Shaping a nanobody against an ArsR family regulator

The surface of this ArsR family transcriptional regulator, from the TACK group, poses a problem of mixed chemistry. Oily leucines and valines lie close to charged side chains, and a binder has to cover the former without stranding the latter away from water or a partner.

Target sequence: MSNSFLENPENEIEVLMGDIVRVLGLLLGRLWLSELCSEVSAFRTSLGRPQDFSEKDLKNAIKRLEDLKIVSVEEGLRATFGAPEQDFLVGLNVAVPIIEFLSKDEDVKRYRLLLKGS

Starting nanobody: QVQLQESGGGLVQPGGSLRLSCAASGLTSSNYLMSWYRQAPGKERELVATTSSSTNSAQYADSVKGRFTISRDNAKNTVSLQMNSLKPEDTAVYYCNLMLGDRSDGGPYWGQGTQVTVSS

The two are predicted to dock like this:
């Protein structure tokens, strides 16, 4: 089950894995878990899709992506207005198949078109 | 408007070296993915090397690993490809490719290409 979840997800976690990869590919920066949650929700909402996932689901999807070496995860302290909070910084590993997929992806193209209208 | 300009191509003997450069202008984000692709006559364009501004990671096609090194100069928005131990099979037009971490205007963007010829 290498990268098949991008084209043919078999369950909700695999759909979420694909959304994470697409969002990271759109931003190309590292995102804290909390930021990633917001970005995936916005991505789904913009495409007219349910944003039904828990933080636990998001962490599970990220773990699977890390096991596949598609993302890198680093623990750290995220600045807040109060005390720094423990969080996870998530980034996309550059890999030939992922770059090629993202360059052709219809969801990414549609999302970008929707944003250009604003 | 994003623009890419490649330079550094040329004719070199087998075993020689060349350094390609790609200068980018008009960037709307400090997060980007810059890649080198190549296309030999009669063949499909293929990814050669890629680097990310955010993770400092690089990836290479198997055919160039250990011979080519991609590097970035963030102050100049320039990415270079150091090509060592060149072989006739490396002969191709090399293209710079940029994907920006911009939700709406992220590319892909392409340069015009620079010819690399490896011949005795």
């Amino acid at each position: 089950m290498s990268n098949s979840f991008l084209e043919n997800p078999e369950n909700e976690i695999e759909v979420l894995m694909g959304d994470i990869v697409r969002v990271l590919g759109l931003l190309l920066g590292r995102l804290w878990l909390s930021e990633l949650c917001s970005e995936v929700s916005a991505f789904r909402t913009s495409l007219g899709r349910p944003q039904d996932f828990s933080e636990k689901d998001l962490k599970n999807a990220i773990k699977r992506l890390e096991d596949l070496k598609i993302v890198s995860v680093e623990e750290g302290l995220r600045a807040t207005f109060g005390a720094p909070e423990q969080d996870f910084l998530v980034g996309l590993n550059v890999a030939v198949p992922i770059i090629e997929f993202l360059s052709k992806d219809e969801d990414v193209k549609r999302y970008r078109l929707l944003l250009k209208g604003s | 408007q994003v623009q890419l300009q490649e330079s550094g191509g040329g004719l070199v003997q087998p075993g020689g070296s060349l350094r390609l450069s790609c200068a980018a202008s008009g960037l709307t984000s400090s997060n980007y993915l810059m890649s080198w692709y190549r296309q030999a006559p009669g063949k499909e364009r293929e990814l050669v090397a890629t680097t990310s501004s955010s993770t400092n990671s690089a990836q290479y096609a198997d055919s160039v690993k250990g011979r080519f090194t991609i590097s970035r100069d963030n102050a100049k928005n320039t990415v270079s490809l150091q090509m060592n131990s060149l072989k006739p099979e490396d002969t191709a037009v090399y293209y710079c490719n940029l994907m920006l971490g911009d939700r709406s205007d992220g590319g892909p963007y392409w340069g015009q290409g620079t010819q690399v010829t490896v011949s005795s």

All structures and outcomes here are computed, and none has been checked by experiment. Residues are numbered sequentially along each chain, not by an antibody scheme. Each mutant is built on, and compared with, the working design, meaning the best so far.

Problem. Estimate whether Asp105Glu, in the binder's CDR3 loop, improves, impairs or maintains binding. The starting nanobody has no reliable placement on the target, so Asp105 has no known partners.

Solution. It likely maintains predicted binding. The swap lengthens the side chain and keeps its charge, and the placement stays uncertain. Asp105 remains.

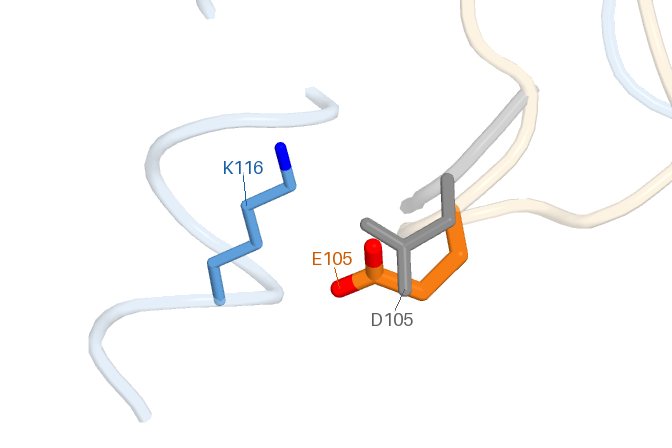
Asp105Glu is shown with target Lys116, with the old side chain gray, the new one orange and the target blue. Dashes in these pictures mark polar contacts in a single prediction; some don't hold up in repeat predictions, and the text doesn't count them.

Problem. Does Leu33Lys, in CDR1, make this nanobody a better binder? Leu33 has no assignable contacts yet.

Solution. No, a worse one in the prediction. Trading an oily side chain for a charged one may remove useful nonpolar surface, but neither structure is dependable enough to tell. Leu33 stays.

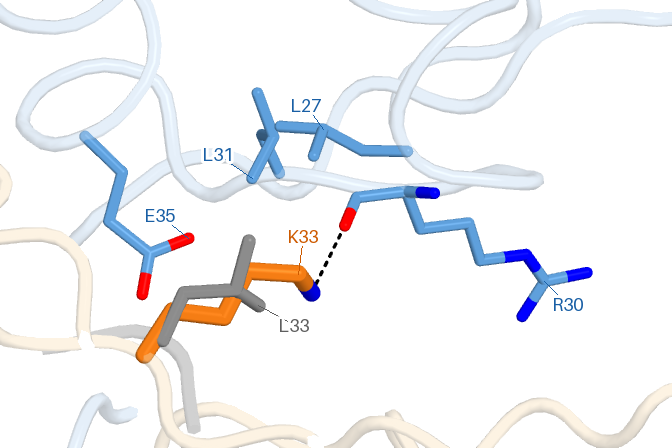
Leu33Lys is overlaid near target Leu27, Arg30, Leu31 and Glu35.

Problem. For binding to the target, is Gly106Val in CDR3 an upgrade or a downgrade? The glycine's partners are unknown.

Solution. A predicted downgrade. Valine restricts the backbone more than glycine does, but with the placement still unsettled, no contact explains the result. The swap is dropped.

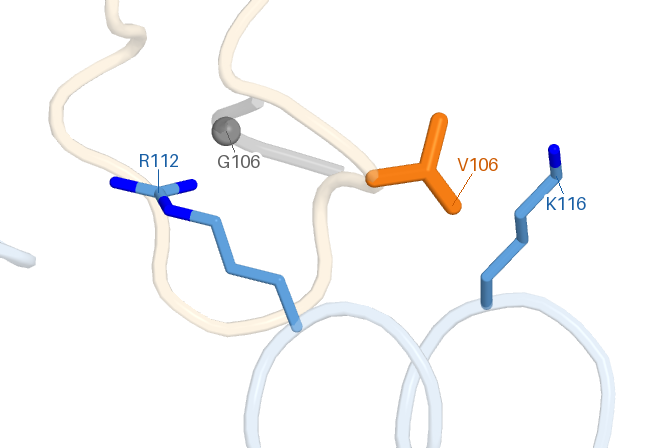
Gly106Val is overlaid near target Arg112 and Lys116.

Problem. Categorise Ser54Tyr in CDR2, together with Asp105Glu, as affinity-enhancing, affinity-reducing or affinity-neutral. Neither original residue has established contacts.

Solution. Affinity-neutral, as modelled. The added ring yields no dependable docking, and neither swap is kept.

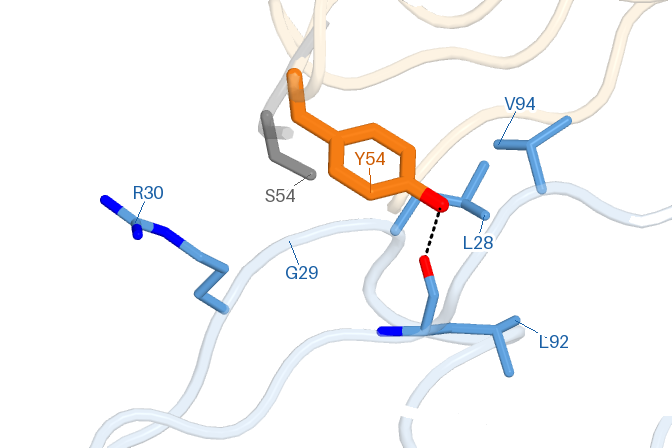
Ser54Tyr appears with target Leu28, Arg30, Leu92 and Val94.

Problem. Does Leu100Phe, in CDR3, favour binding or disfavour it? Leu100 cannot yet be placed against the target.

Solution. The prediction says it favours binding. The nanobody now takes a defined position, with the backbone of Phe100 hydrogen-bonded to target Arg112. Leucine has the same backbone, so the ring presumably helps indirectly, by seating the loop. This mutant becomes the working design.

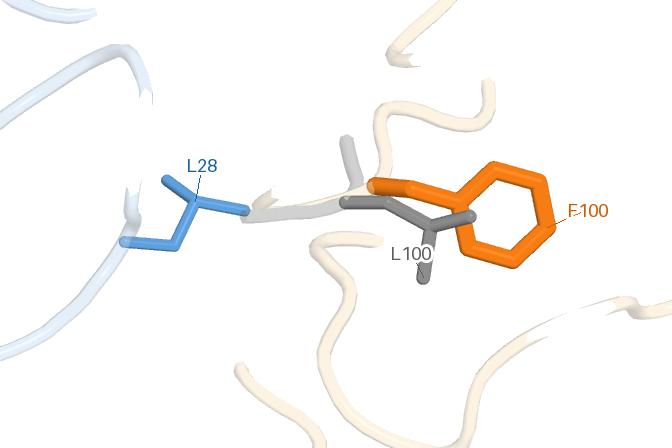
Leu100Phe is drawn beside target Leu28.

Problem. Estimate how Gly106Ile affects binding. In the working design, Gly106 just grazes target Arg112.

Solution. It likely maintains predicted binding. Ile106 rests against target Lys116, and binder Arg103 gains contact with target Leu26 and Tyr111. A backbone hydrogen bond to target Arg112 passes from binder Asp102 to Gly107. These shifts seem to balance, so branching here is not always costly, despite the earlier valine result. Gly106 stays.

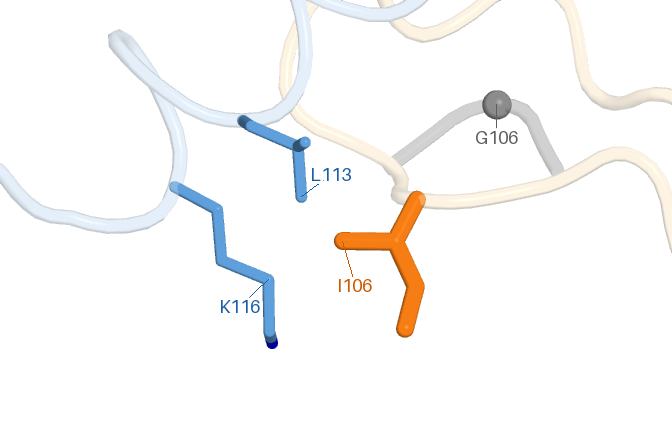
Gly106Ile is overlaid near target Leu113 and Lys116.

Problem. Does Arg103Tyr, in CDR3, make a better binder? Arg103 lies against target Leu27 and Leu115 and forms a salt bridge with target Glu39.

Solution. No, a far worse one by prediction. The nanobody loses its defined placement. Arginine probably does double duty, laying its carbon chain along the leucines while its charged tip meets the glutamate. Tyrosine offers surface but no positive charge. Arg103 is retained.

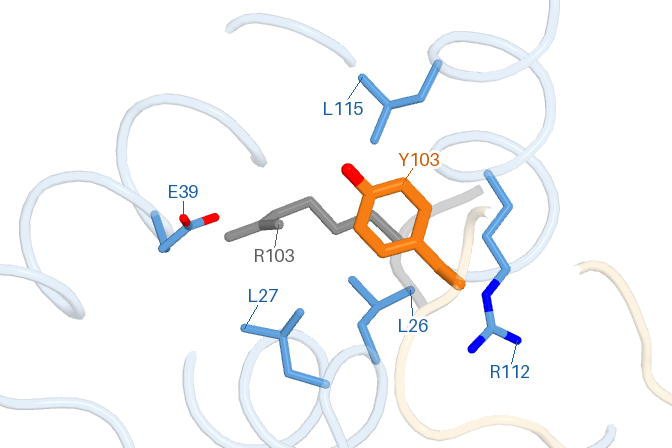
Arg103Tyr is overlaid among target Leu26, Leu27, Glu39, Arg112 and Leu115.

Problem. Is Ser104Tyr, in CDR3, an upgrade or a downgrade for binding? Ser104 touches target Leu115.

Solution. A computed upgrade. Tyr104 leans on both Leu115 and Lys116 of the target, and binder Met99 gains contact with target Leu102. The ring likely covers nonpolar helix surface that serine is too small to reach. Tyr104 joins the working design.

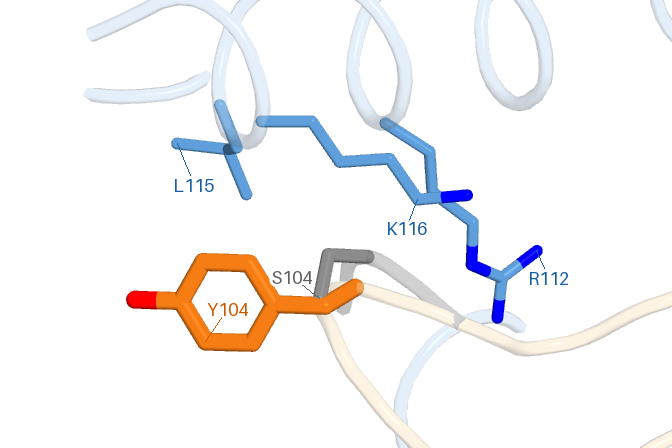
Ser104Tyr is shown with target Arg112, Leu115 and Lys116.

Problem. Categorise Asn31Leu, in CDR1, by its effect on affinity. Asn31 hydrogen-bonds to the target backbone at Leu27 and Leu28.

Solution. Strongly affinity-reducing, as predicted. The nanobody docks differently, with Leu31 only brushing target Arg112. Leucine is close to asparagine in size but its side chain cannot hydrogen-bond, which suggests that those bonds fix the binder's orientation. Asn31 stays.

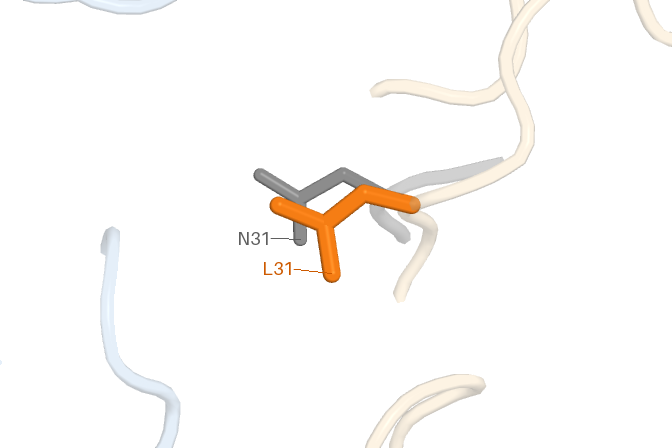
Asn31Leu is overlaid with no target residue close enough to draw.

Problem. Does Met99Leu, in CDR3, favour binding or disfavour it? Met99 sits against target Leu102 and Ser103.

Solution. It heavily disfavours modelled binding. Leu99 makes only glancing contact with target Leu28 and Ile99. Binder Thr50 picks up target Ile99, while binder Gln59 loses target Val94. Leucine apparently gives up methionine's contacts without supplying a useful replacement. The swap is discarded.

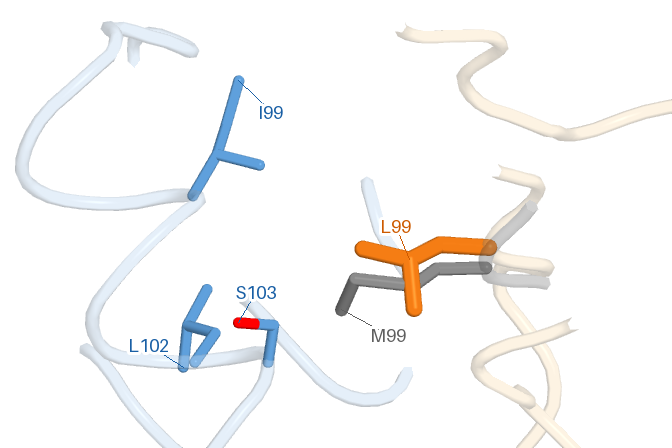
Met99Leu appears with target Ile99, Leu102 and Ser103.

Problem. Estimate whether Tyr104Glu improves, impairs or maintains binding. Tyr104 contacts target Leu115 and Lys116.

Solution. It likely impairs predicted binding. Glu104 keeps Leu115 but forms no salt bridge with Lys116, and binder Met99 leaves target Leu102 and Ser103. A new salt bridge from binder Glu44 to target Lys104 does not make up the difference. Position 104 seems to value ring surface above a negative charge, and Tyr104 is kept.

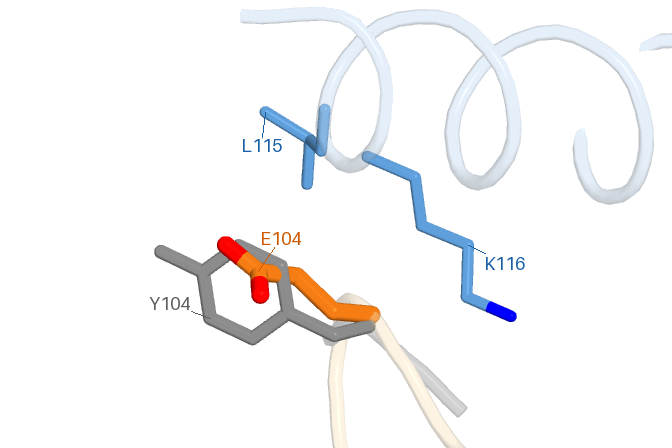
Tyr104Glu is drawn with target Leu115 and Lys116.

Problem. Does Met99Asp make this a better binder? Met99 still rests on target Leu102 and Ser103.

Solution. Yes, in the prediction it does. Asp99 forms a salt bridge with target Arg112, and binder Phe100 settles against target Leu28, Leu102 and Arg112. The gain comes despite lost hydrogen bonds, from binder Tyr37 to target Ser103 and from the backbone of binder Asp102 to target Leu26 and Arg112. Unlike leucine, aspartate replaces methionine's contacts with a charge pair, and its shortness may make room for the ring. Asp99 is carried forward.

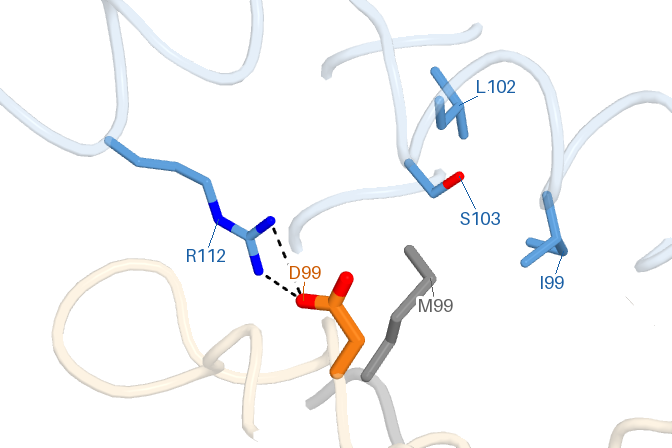
Met99Asp is shown with target Ile99, Leu102, Ser103 and Arg112.

Problem. For binding, is Phe100Met an upgrade or a downgrade? Phe100 nestles among target Leu28, Leu102 and Arg112.

Solution. A large predicted downgrade. Met100 merely skims target Leu26 and Leu28. Given that leucine also trails phenylalanine here, the spot probably needs a broad, rigid ring more than oiliness alone. Phe100 stays.

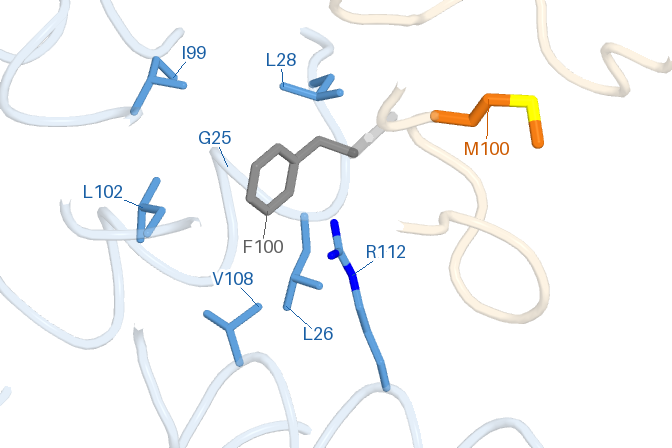
Phe100Met appears with target Leu26, Leu28, Leu102 and Arg112.

Problem. Categorise the effect on affinity of Tyr32Phe, in CDR1, combined with Phe100Ile. Tyr32 lightly touches target Leu28, while Phe100 contacts target Leu28, Leu102 and Arg112.

Solution. Sharply affinity-reducing, as computed. Phe32 keeps the faint touch, Ile100 hardly reaches target Leu26 and Leu28, and binder Tyr104 comes off target Leu115. Losing the ring at 100 is the likelier cause, given the methionine result, though the swaps are not separated. Both are dropped.

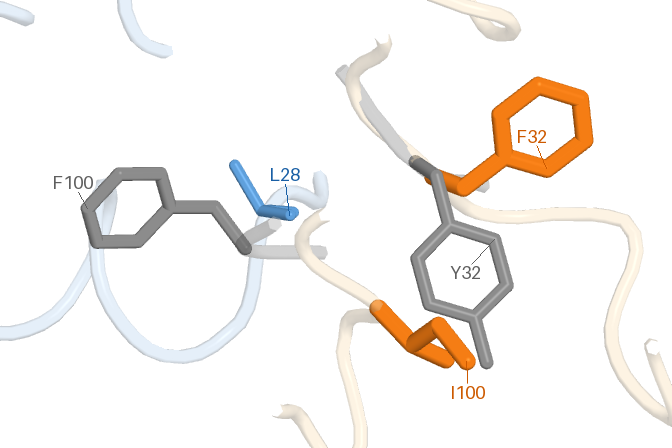
Phe100Ile and Tyr32Phe are overlaid near target Leu28.

Problem. Does Gly107Lys, in CDR3, favour binding or disfavour it? Gly107 brushes target Arg112 and Lys116.

Solution. It strongly disfavours predicted binding, and no reliable placement survives. Lysine may be repelled by these positive neighbours, or the loop may need glycine's small size and flexibility. Gly107 remains.

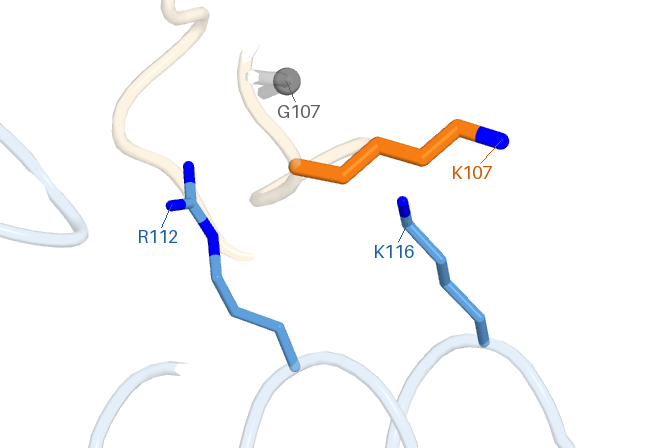
Gly107Lys is overlaid beside target Arg112 and Lys116.

Problem. Estimate how Gln59Trp, in CDR2, together with Phe100Met affects binding. Gln59 lies against target Val94, and Phe100 against target Leu28, Leu102 and Arg112.

Solution. The pair likely impairs binding, with a large predicted loss and no dependable docking. Phe100Met is already costly alone, so we learn only that tryptophan fails to rescue it. Neither swap is kept.

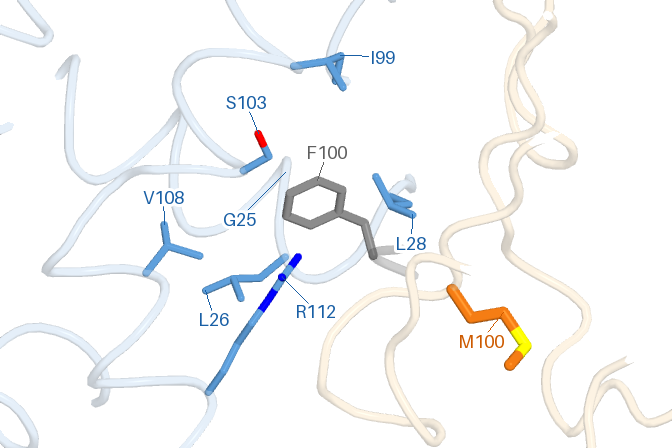
Phe100Met is drawn with target Leu26, Leu28, Ile99 and Arg112.

Problem. Do Asn56Gly, in CDR2, and Tyr104Phe together make a better binder? Asn56 has no consistent target contact, and Tyr104 now rests on target Leu115.

Solution. Yes, as modelled they do. Gly56 has no consistent contact either, and Phe104 stays on Leu115. The contacts do not explain the gain, and this mutant alone cannot apportion it. Both swaps enter the working design.

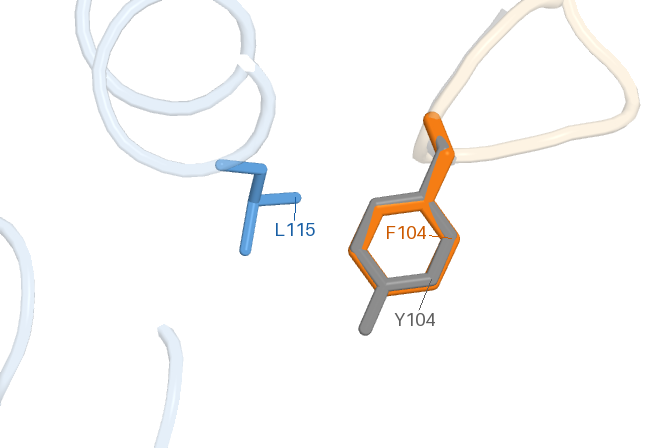
Tyr104Phe is shown beside target Leu115.

Problem. With Gly56 in place, is Phe104Tyr an upgrade or a downgrade for binding? Phe104 contacts target Leu115.

Solution. A steep predicted downgrade. Tyr104 only grazes target Leu115 and Lys116. Binder Asn31 loses its hydrogen bond to target Leu27 and binder Phe100 loses target Leu26, although binder Leu33 gains target Val94. This mutant isolates the hydroxyl, showing that phenylalanine matters in this background. Tyrosine outdoes serine and glutamate, but its polar tip may keep the ring from seating as well. Phe104 stays.

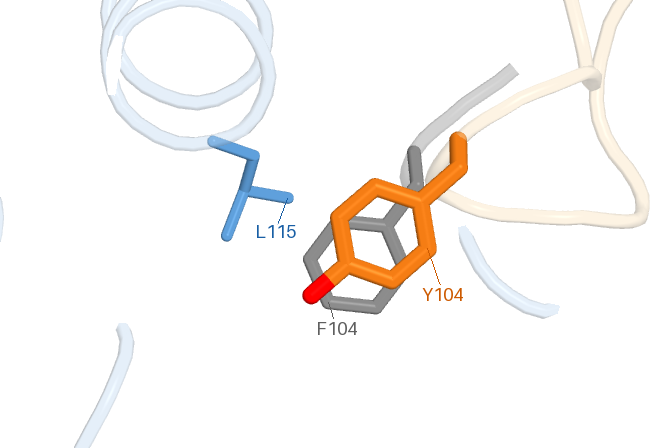
Phe104Tyr appears beside target Leu115.

The best design overall carries Asn56Gly, Met99Asp, Leu100Phe and Ser104Phe. It is predicted to bind far better than the start, with a confidently modelled interface.

Final nanobody: QVQLQESGGGLVQPGGSLRLSCAASGLTSSNYLMSWYRQAPGKERELVATTSSSTGSAQYADSVKGRFTISRDNAKNTVSLQMNSLKPEDTAVYYCNLDFGDRFDGGPYWGQGTQVTVSS

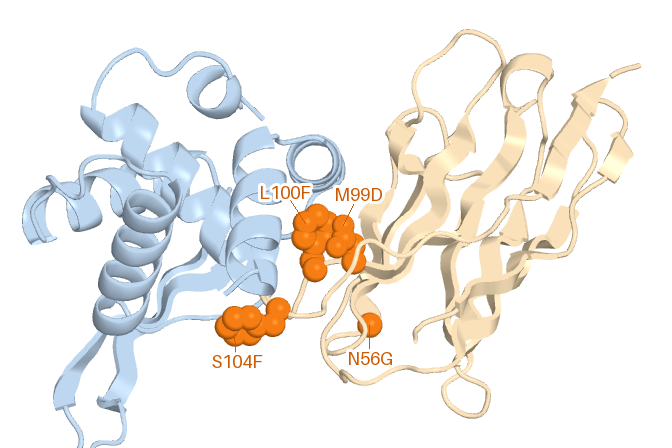
The final complex shows the target in pale blue, the binder in pale orange and the changed side chains as orange spheres.

Against this target, the predictions favor a CDR3 that combines rings with well-placed charges. Binder Phe100 covers target Leu26, Leu28 and Leu102, and binder Phe104 covers target Leu115. Position 99 suits a short acid facing target Arg112. Position 103 suits arginine, which lies along target Leu26, Leu27 and Leu115 and pairs with target Glu39. In CDR1, position 31 needs a hydrogen-bonding side chain such as asparagine for the target backbone at Leu27 and Leu28.

Other contacts complete the modelled interface. Binder Leu33 meets target Leu28 and Ile99, binder Gln59 meets target Val94, and binder Gly101 hydrogen-bonds to target Leu26, backbone to backbone. From the framework, Glu44 pairs with target Lys104, and Leu47 rests on target Val96, Ile99 and Glu100.

The predictions argue against leucine at binder positions 31 and 99, lysine at 33 and 107, non-aromatic side chains at 100, tyrosine at 103, and an acid or a ring hydroxyl at 104. They favor an oily side chain where it fits the surface, and a polar one where a partner awaits it.